Mutations in a helical minibinder against a Sphingobacterium VOC family protein

The target was a VOC family protein from Sphingobacterium: MIKLDPIIAVKDVLSSARWYEELFGLKNNHGGSNFAVLQDESGETVICLHEWGSHNHPSMTDPTILPGNGLILYFKTTDFESIRGKAEEMEVQIIQDTHRNTNYNRLEFSIKDLDGYYISITEYHNYQG

The starting design was a 90-residue minibinder: HHHASSAEAEAMLAEMRAILAEMEALQRELRRMPPSEESRRILERLERLMRRLQRDMEAAAKYGVYIPPILFFALESAIDDTEKLIEARQ

Here is the predicted structure of the unmutated complex.
Amino acid sequence: MIKLDPIIAVKDVLSSARWYEELFGLKNNHGGSNFAVLQDESGETVICLHEWGSHNHPSMTDPTILPGNGLILYFKTTDFESIRGKAEEMEVQIIQDTHRNTNYNRLEFSIKDLDGYYISITEYHNYQG
Amino acid sequence: HHHASSAEAEAMLAEMRAILAEMEALQRELRRMPPSEESRRILERLERLMRRLQRDMEAAAKYGVYIPPILFFALESAIDDTEKLIEARQ
């Protein structure tokens, strides 16, 4: 069995945690000033936030590396319409507005978070390759 | 050094998680309080929990108890936040 616990580097953990909580309805159960664990309603970890540069973690200390290049955070949700409405209310930067992805026949849109991480948000689906 | 048994390791991790949860709750409460005798008691409780947590983390290293990375980062953050609250009192 393999499980991934993704950790991304952010400039301000508390601000980013609040942003993810408001947009996605996640719970910040470890709301420290330099590390946060964001969980869904079932208590499963969805994403963790680590302050950029804290404790000299090797992958998060080099200021010449732009965060998020080559990474897409792909969120599948059963609350698509609610999240799309929250994105508008929060005035989140929309990169690609709502459209139907013909490969999966599901609605999706794309945004950037506070640090510039690319996020794609789509209606929940299971790939049945 | 002897290495901790599986049962000893699980007990140590459970204690660290319990301390972390209490510290985080007290930190949230303290940040919303004006200075008072009650806020002073909460800060004293936080200091005791932080020292106990630090001893548990040192023991984990000494006895070969693996601290999962997400827990470790959360422990570090809680200690840092408590140190900041103590410093602000001075």

The site combined strand residues of the target, including Ile7, Phe35 and Val37, with loops carrying His30, Ser33, Asn34 and His55. The binder laid helix 3 across the strands and loops, while helix 1 reached target His30. All structures and outcomes here were computed, and none was measured in an assay. Each variant was made from the current lead, initially the starting design, and compared with it.

The first variant, I70P, replaced a helix 3 isoleucine that lay against target Asp5, Phe35, Val37 and Cys48. Predicted affinity was about level, and the starting design stayed. The variant could not be placed confidently on the target. Proline removes a backbone hydrogen bond donor and shortens the side chain, and the contacts did not explain why this cost so little.

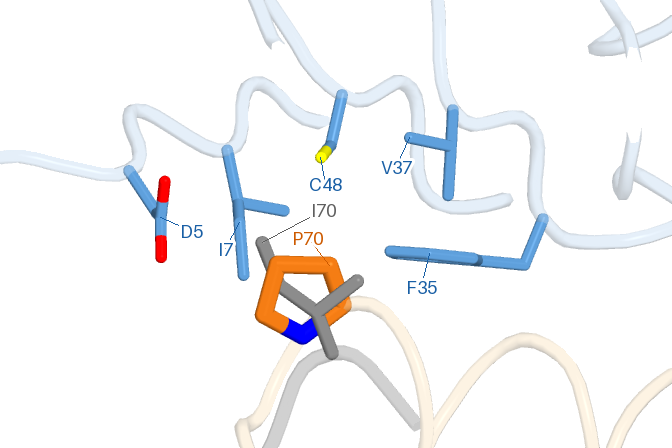
I70P is shown with the old side chain in gray, the new one in orange, and target Asp5, Ile7, Phe35, Val37 and Cys48 in blue. These views use one predicted model apiece and draw its polar contacts as dashes; only those that persist from model to model count as bonds in the text.

F73L+E76R changed two helix 3 residues. Phe73 had touched target Ile7, Phe35, His50 and His57, and Glu76 had rested on target His55. The modelled interaction got stronger, and this became the current lead. Leu73 kept only the Phe35 contact, Arg76 added a hydrogen bond to His55, and binder Ala74 lost its packing against Phe35. The new bond may have outweighed the lost packing, but neither mutation was tested alone.

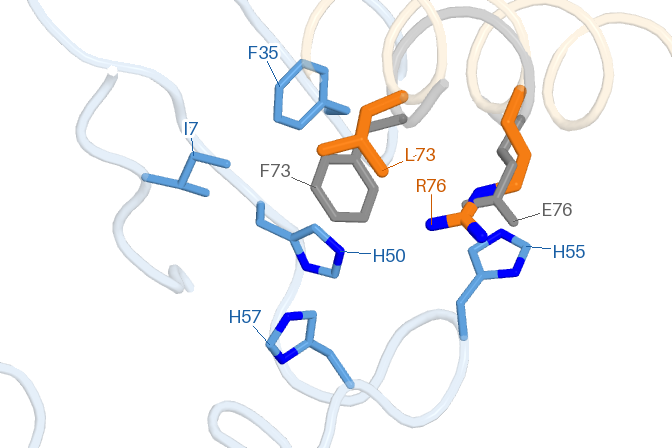
F73L+E76R is shown with target Ile7, Phe35, His50, His55 and His57.

D81A removed a helix 3 carboxylate that hydrogen bonded to both the backbone and side chain of target Ser33. Predicted affinity fell sharply, so Asp81 was kept. No reliable binding arrangement emerged. A methyl group can make neither bond, which suggests that Asp81 anchored the helix to this loop.

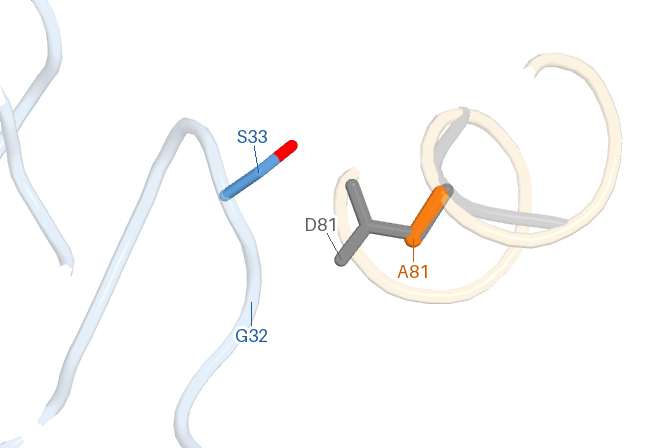
D81A is overlaid on the earlier design's pose, beside target Gly32 and Ser33.

In L20T+I70W, helix 1 lost a leucine that grazed target His30, and helix 3 lost the isoleucine against target Asp5, Phe35 and Cys48. The modelled interaction weakened, and the variant was dropped. Its placement was uncertain. Tryptophan may have been too bulky for the strand surface, or threonine may have made helix 1 less stable.

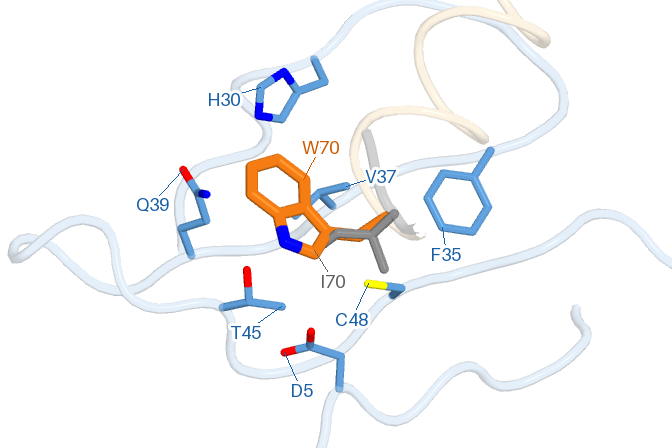
I70W is shown among target residues including Asp5, Phe35, Val37 and Cys48.

E24V+I70N+S77G+D80N altered Ile70 again, along with three polar residues. Glu24 on helix 1 had hydrogen bonded to target His30, while on helix 3 Ser77 had bonded to target Asn34, and Asp80 to target Asn34 and His55. Predicted affinity fell, leaving the current lead in place. With no dependable structure, the cause stayed open, though lost hydrogen bonds, lost nonpolar packing and a flexible glycine in the helix were all plausible.

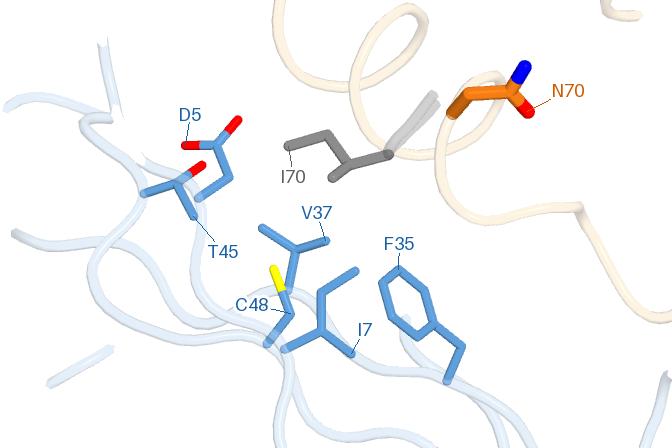
I70N is shown near target Asp5, Ile7, Phe35, Val37 and Cys48.

A74L+S77N enlarged two helix 3 residues. Ala74 had only brushed target His30 and Phe35, and Ser77 had bonded to the backbone and side chain of target Asn34. Predicted affinity rose, and both mutations were carried forward. Leu74 packed against target His30, Phe35 and Val37. Asn77 lay against target Gly32 and Asn34 and hydrogen bonded to the backbone of Ser33, Asn34 and Phe35. Binder Glu24 also gained a bond to the backbone of target Gly31, and binder Ile70 exchanged target Cys48 for Ile7. Leucine probably filled spare room while the amide reached more of the backbone, though their shares were not separated.

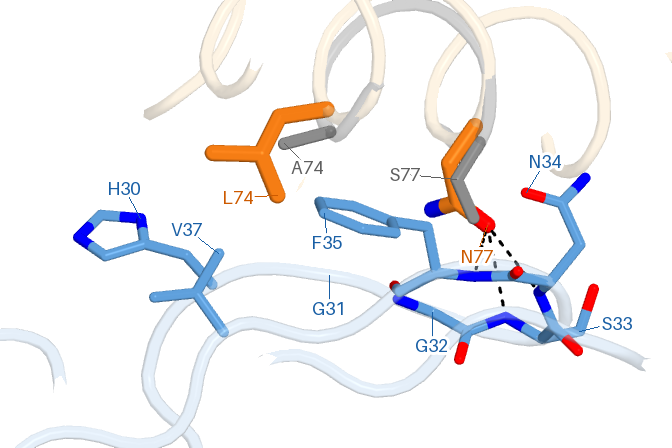
A74L+S77N is shown with target His30 through Phe35 and Val37.

L85F changed a helix 3 residue that had no lasting contact with the target. The modelled interaction strengthened, and Phe85 joined the current lead. It made no lasting contact either, so the interface offered no explanation.

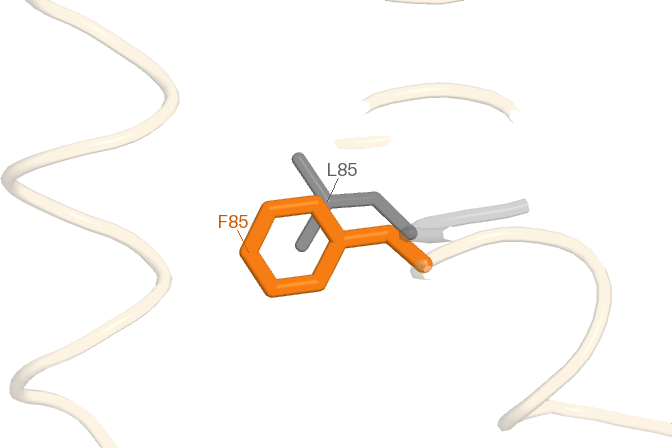
L85F is shown with no target residue near enough to draw.

E24D+L74F shortened the glutamate that bonded to target His30 and Gly31, and enlarged the leucine against target His30, Phe35 and Val37. A large fall in predicted affinity followed, and neither was kept. The complex could not be modelled with confidence. Aspartate may have fallen short of the loop, or the rigid ring may have crowded a space that suited leucine.

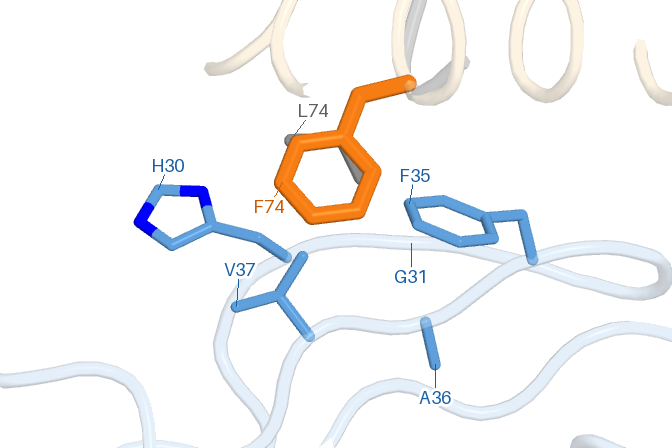
L74F is overlaid on the earlier design's pose, near target His30, Phe35 and Val37.

Q27N+K84Y replaced Gln27 on helix 1, which had no stable target partner, and Lys84 on helix 3, which hydrogen bonded to target Ser33. Predicted affinity rose, making this the current lead. Neither new residue held a target contact. The lysine's bond therefore seemed dispensable, but the gain itself was unexplained.

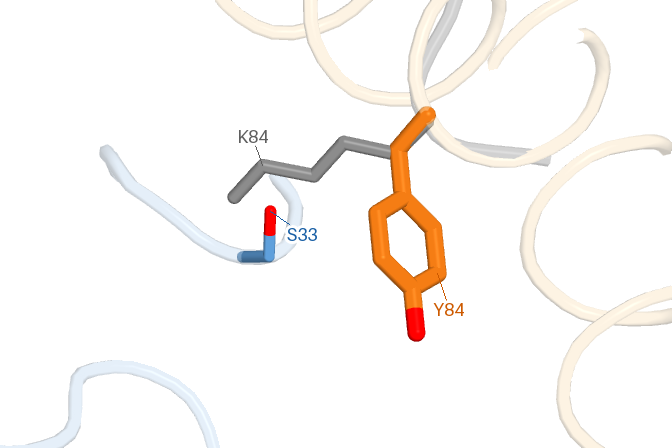
K84Y is shown beside target Ser33.

E15R reversed the charge of a helix 1 residue that did not steadily touch the target. The modelled interaction was essentially unchanged, and Glu15 stayed. Arginine found no partner either, consistent with a position outside the interface.

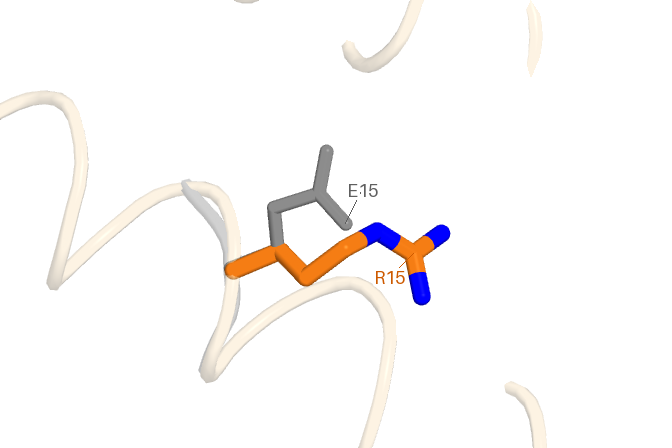
E15R is shown with no target residue in drawing range.

Next came E24S+R32E+P69K+E87K. Glu24 had packed against target His30 and bonded to it and to the Gly31 backbone. Binder Arg32 on helix 1 and Pro69 and Glu87 on helix 3 had no persistent target contacts. The modelled interaction grew stronger, and all four were adopted. Ser24 lost the hydrogen bonds but still touched His30, and the other three remained uninvolved. Binder Leu20 and Ala21 now packed against His30, while Leu74 no longer did. The small serine may have let helix 1 settle closer, although the other mutations could have contributed.

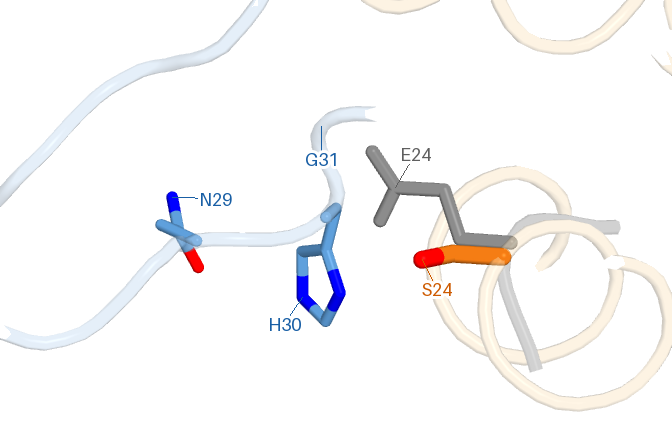
E24S is shown with target Asn29, His30 and Gly31.

R76E+N77S restored two starting residues. Arg76 by then only rested against target His55, while Asn77 bonded to the target backbone from Ser33 to Phe35. Predicted affinity dropped, and the current lead stood. Glu76 touched and hydrogen bonded to His55. Ser77 bonded to target Ser33 and Asn34 but lacked asparagine's packing and its bond to Phe35. That loss was a plausible cause, and a His55 bond from position 76 was evidently not enough to prevent the drop.

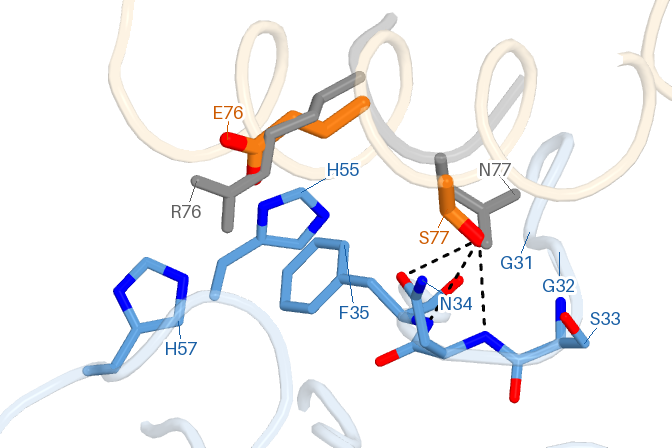
R76E+N77S is shown with target Gly31 through Phe35, His55 and His57.

R31K+L73M replaced a helix 1 arginine lying against target Leu14 and the leucine against target Phe35. The result was a weaker modelled interaction, and the variant was set aside. Lys31 still touched Leu14, and Met73 reached target Ile7 as well as Phe35. The contacts thus did not account for the loss, though ordering a flexible methionine may have carried a cost.

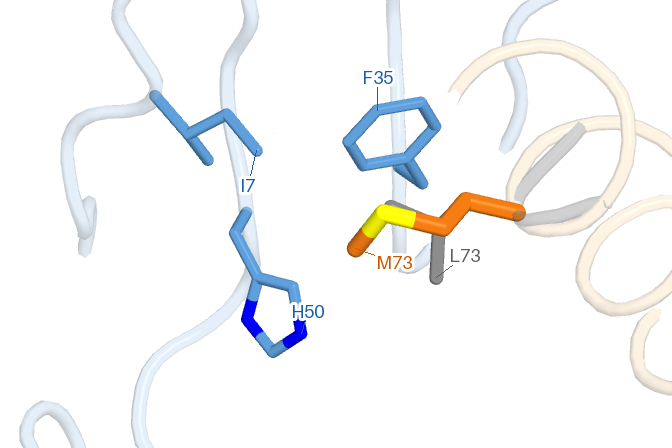
L73M is shown with target Ile7, Phe35 and His50.

L20D put a carboxylate where leucine had packed against target His30. Predicted affinity declined, and Leu20 was retained. Asp20 hydrogen bonded to His30, binder Ser24 bonded to its backbone and binder Leu74 touched it again, but binder Ala21 lost contact. Nonpolar cover of this histidine was probably worth more than the added bonds, given the cost of stripping water from a charge.

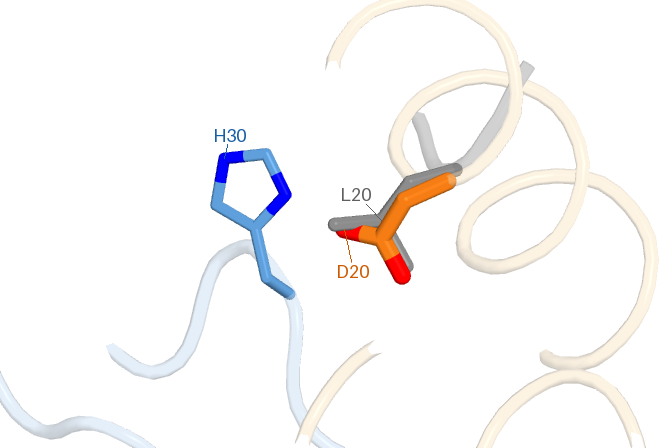
L20D is shown beside target His30.

S24Q lengthened the serine that sat against target His30. The modelled interaction became much weaker, so Ser24 stayed. Gln24 touched His30 and bonded to its backbone, but binder Leu20 and Ala21 lost His30, and binder Arg31 lost target Leu14. The longer side chain probably held helix 1 away. Earlier leads with the similarly sized Glu24 had also lacked firm packing from Leu20 and Ala21.

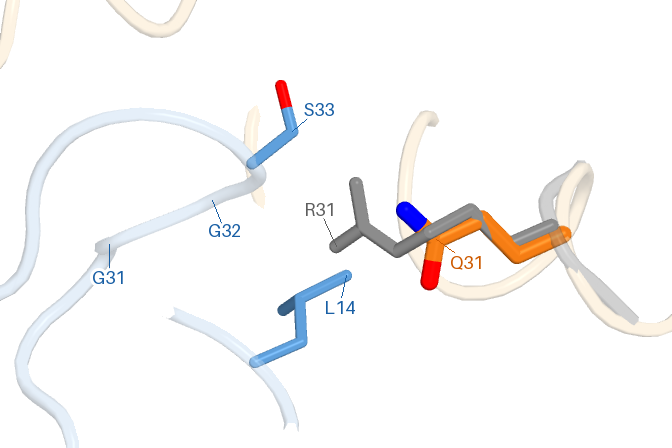
R31Q is overlaid on the earlier design's pose, near target Leu14, Gly31, Gly32 and Ser33.

R31Q+L73I, which was tried just before S24Q and on the same lead, changed the residues against target Leu14 and Phe35. Predicted affinity fell steeply, and neither mutation was kept. No trustworthy placement was found. Glutamine may have been too short to reach Leu14, or the beta-branched isoleucine may have fitted the helix and Phe35 poorly.

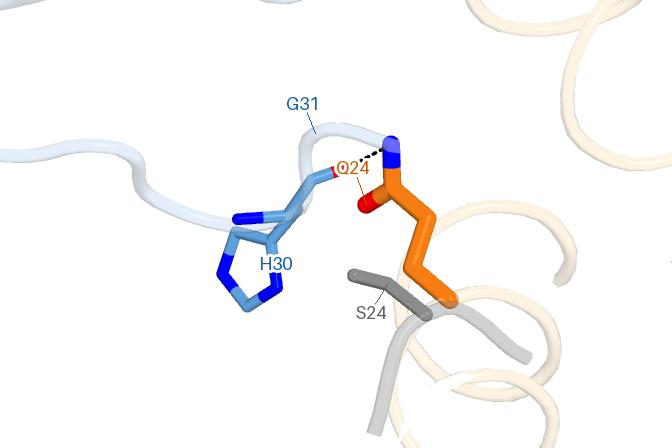
S24Q is shown with target His30 and Gly31.

L73F+D81K replaced the leucine against target Phe35 and the aspartate bonded to target Ser33. The modelled interaction weakened greatly, and the current lead remained. The variant's position on the target was unresolved. Lysine cannot accept hydrogen bonds as aspartate does, and D81A pointed to that loss as the likelier cause, though Phe73 may have added to it.

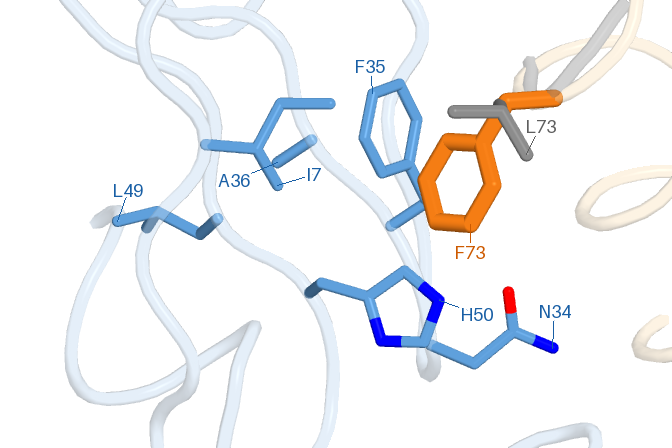
L73F is overlaid on the earlier design's pose, near target Ile7, Phe35 and His50.

The best design carried E24S+Q27N+R32E+P69K+F73L+A74L+E76R+S77N+K84Y+L85F+E87K, with a confidently modelled interface and a predicted affinity far above the start.

Its sequence was: HHHASSAEAEAMLAEMRAILAEMSALNRELREMPPSEESRRILERLERLMRRLQRDMEAAAKYGVYIPKILFLLLRNAIDDTEYFIKARQ

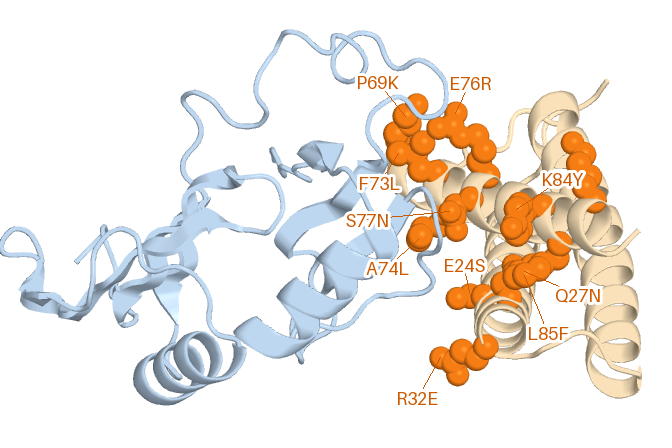
The final complex is shown with the target in pale blue, the binder in pale orange and the side chains that differ from the start as orange spheres.

The predictions favored a helix 3 with polar groups matched to the target's loops: Asn77 along the backbone of Ser33 to Phe35, Asp80 at Asn34 and His55, and Asp81 at Ser33, with Arg76 resting on His55. Over the strands around target Phe35, they favored aliphatic Ile70, Leu73 and Leu74. On helix 1, they favored Leu20, Ala21 and a small Ser24 around target His30, with Arg31 against target Leu14. The clearest things to avoid were removing Asp81, putting glutamine at position 24 and putting aspartate at position 20. Aromatic residues at 70, 73 and 74 also appeared unfavorable, though they were only tested alongside other mutations. Around target His30, extra hydrogen bonds did not raise predicted affinity when they came at the expense of packing.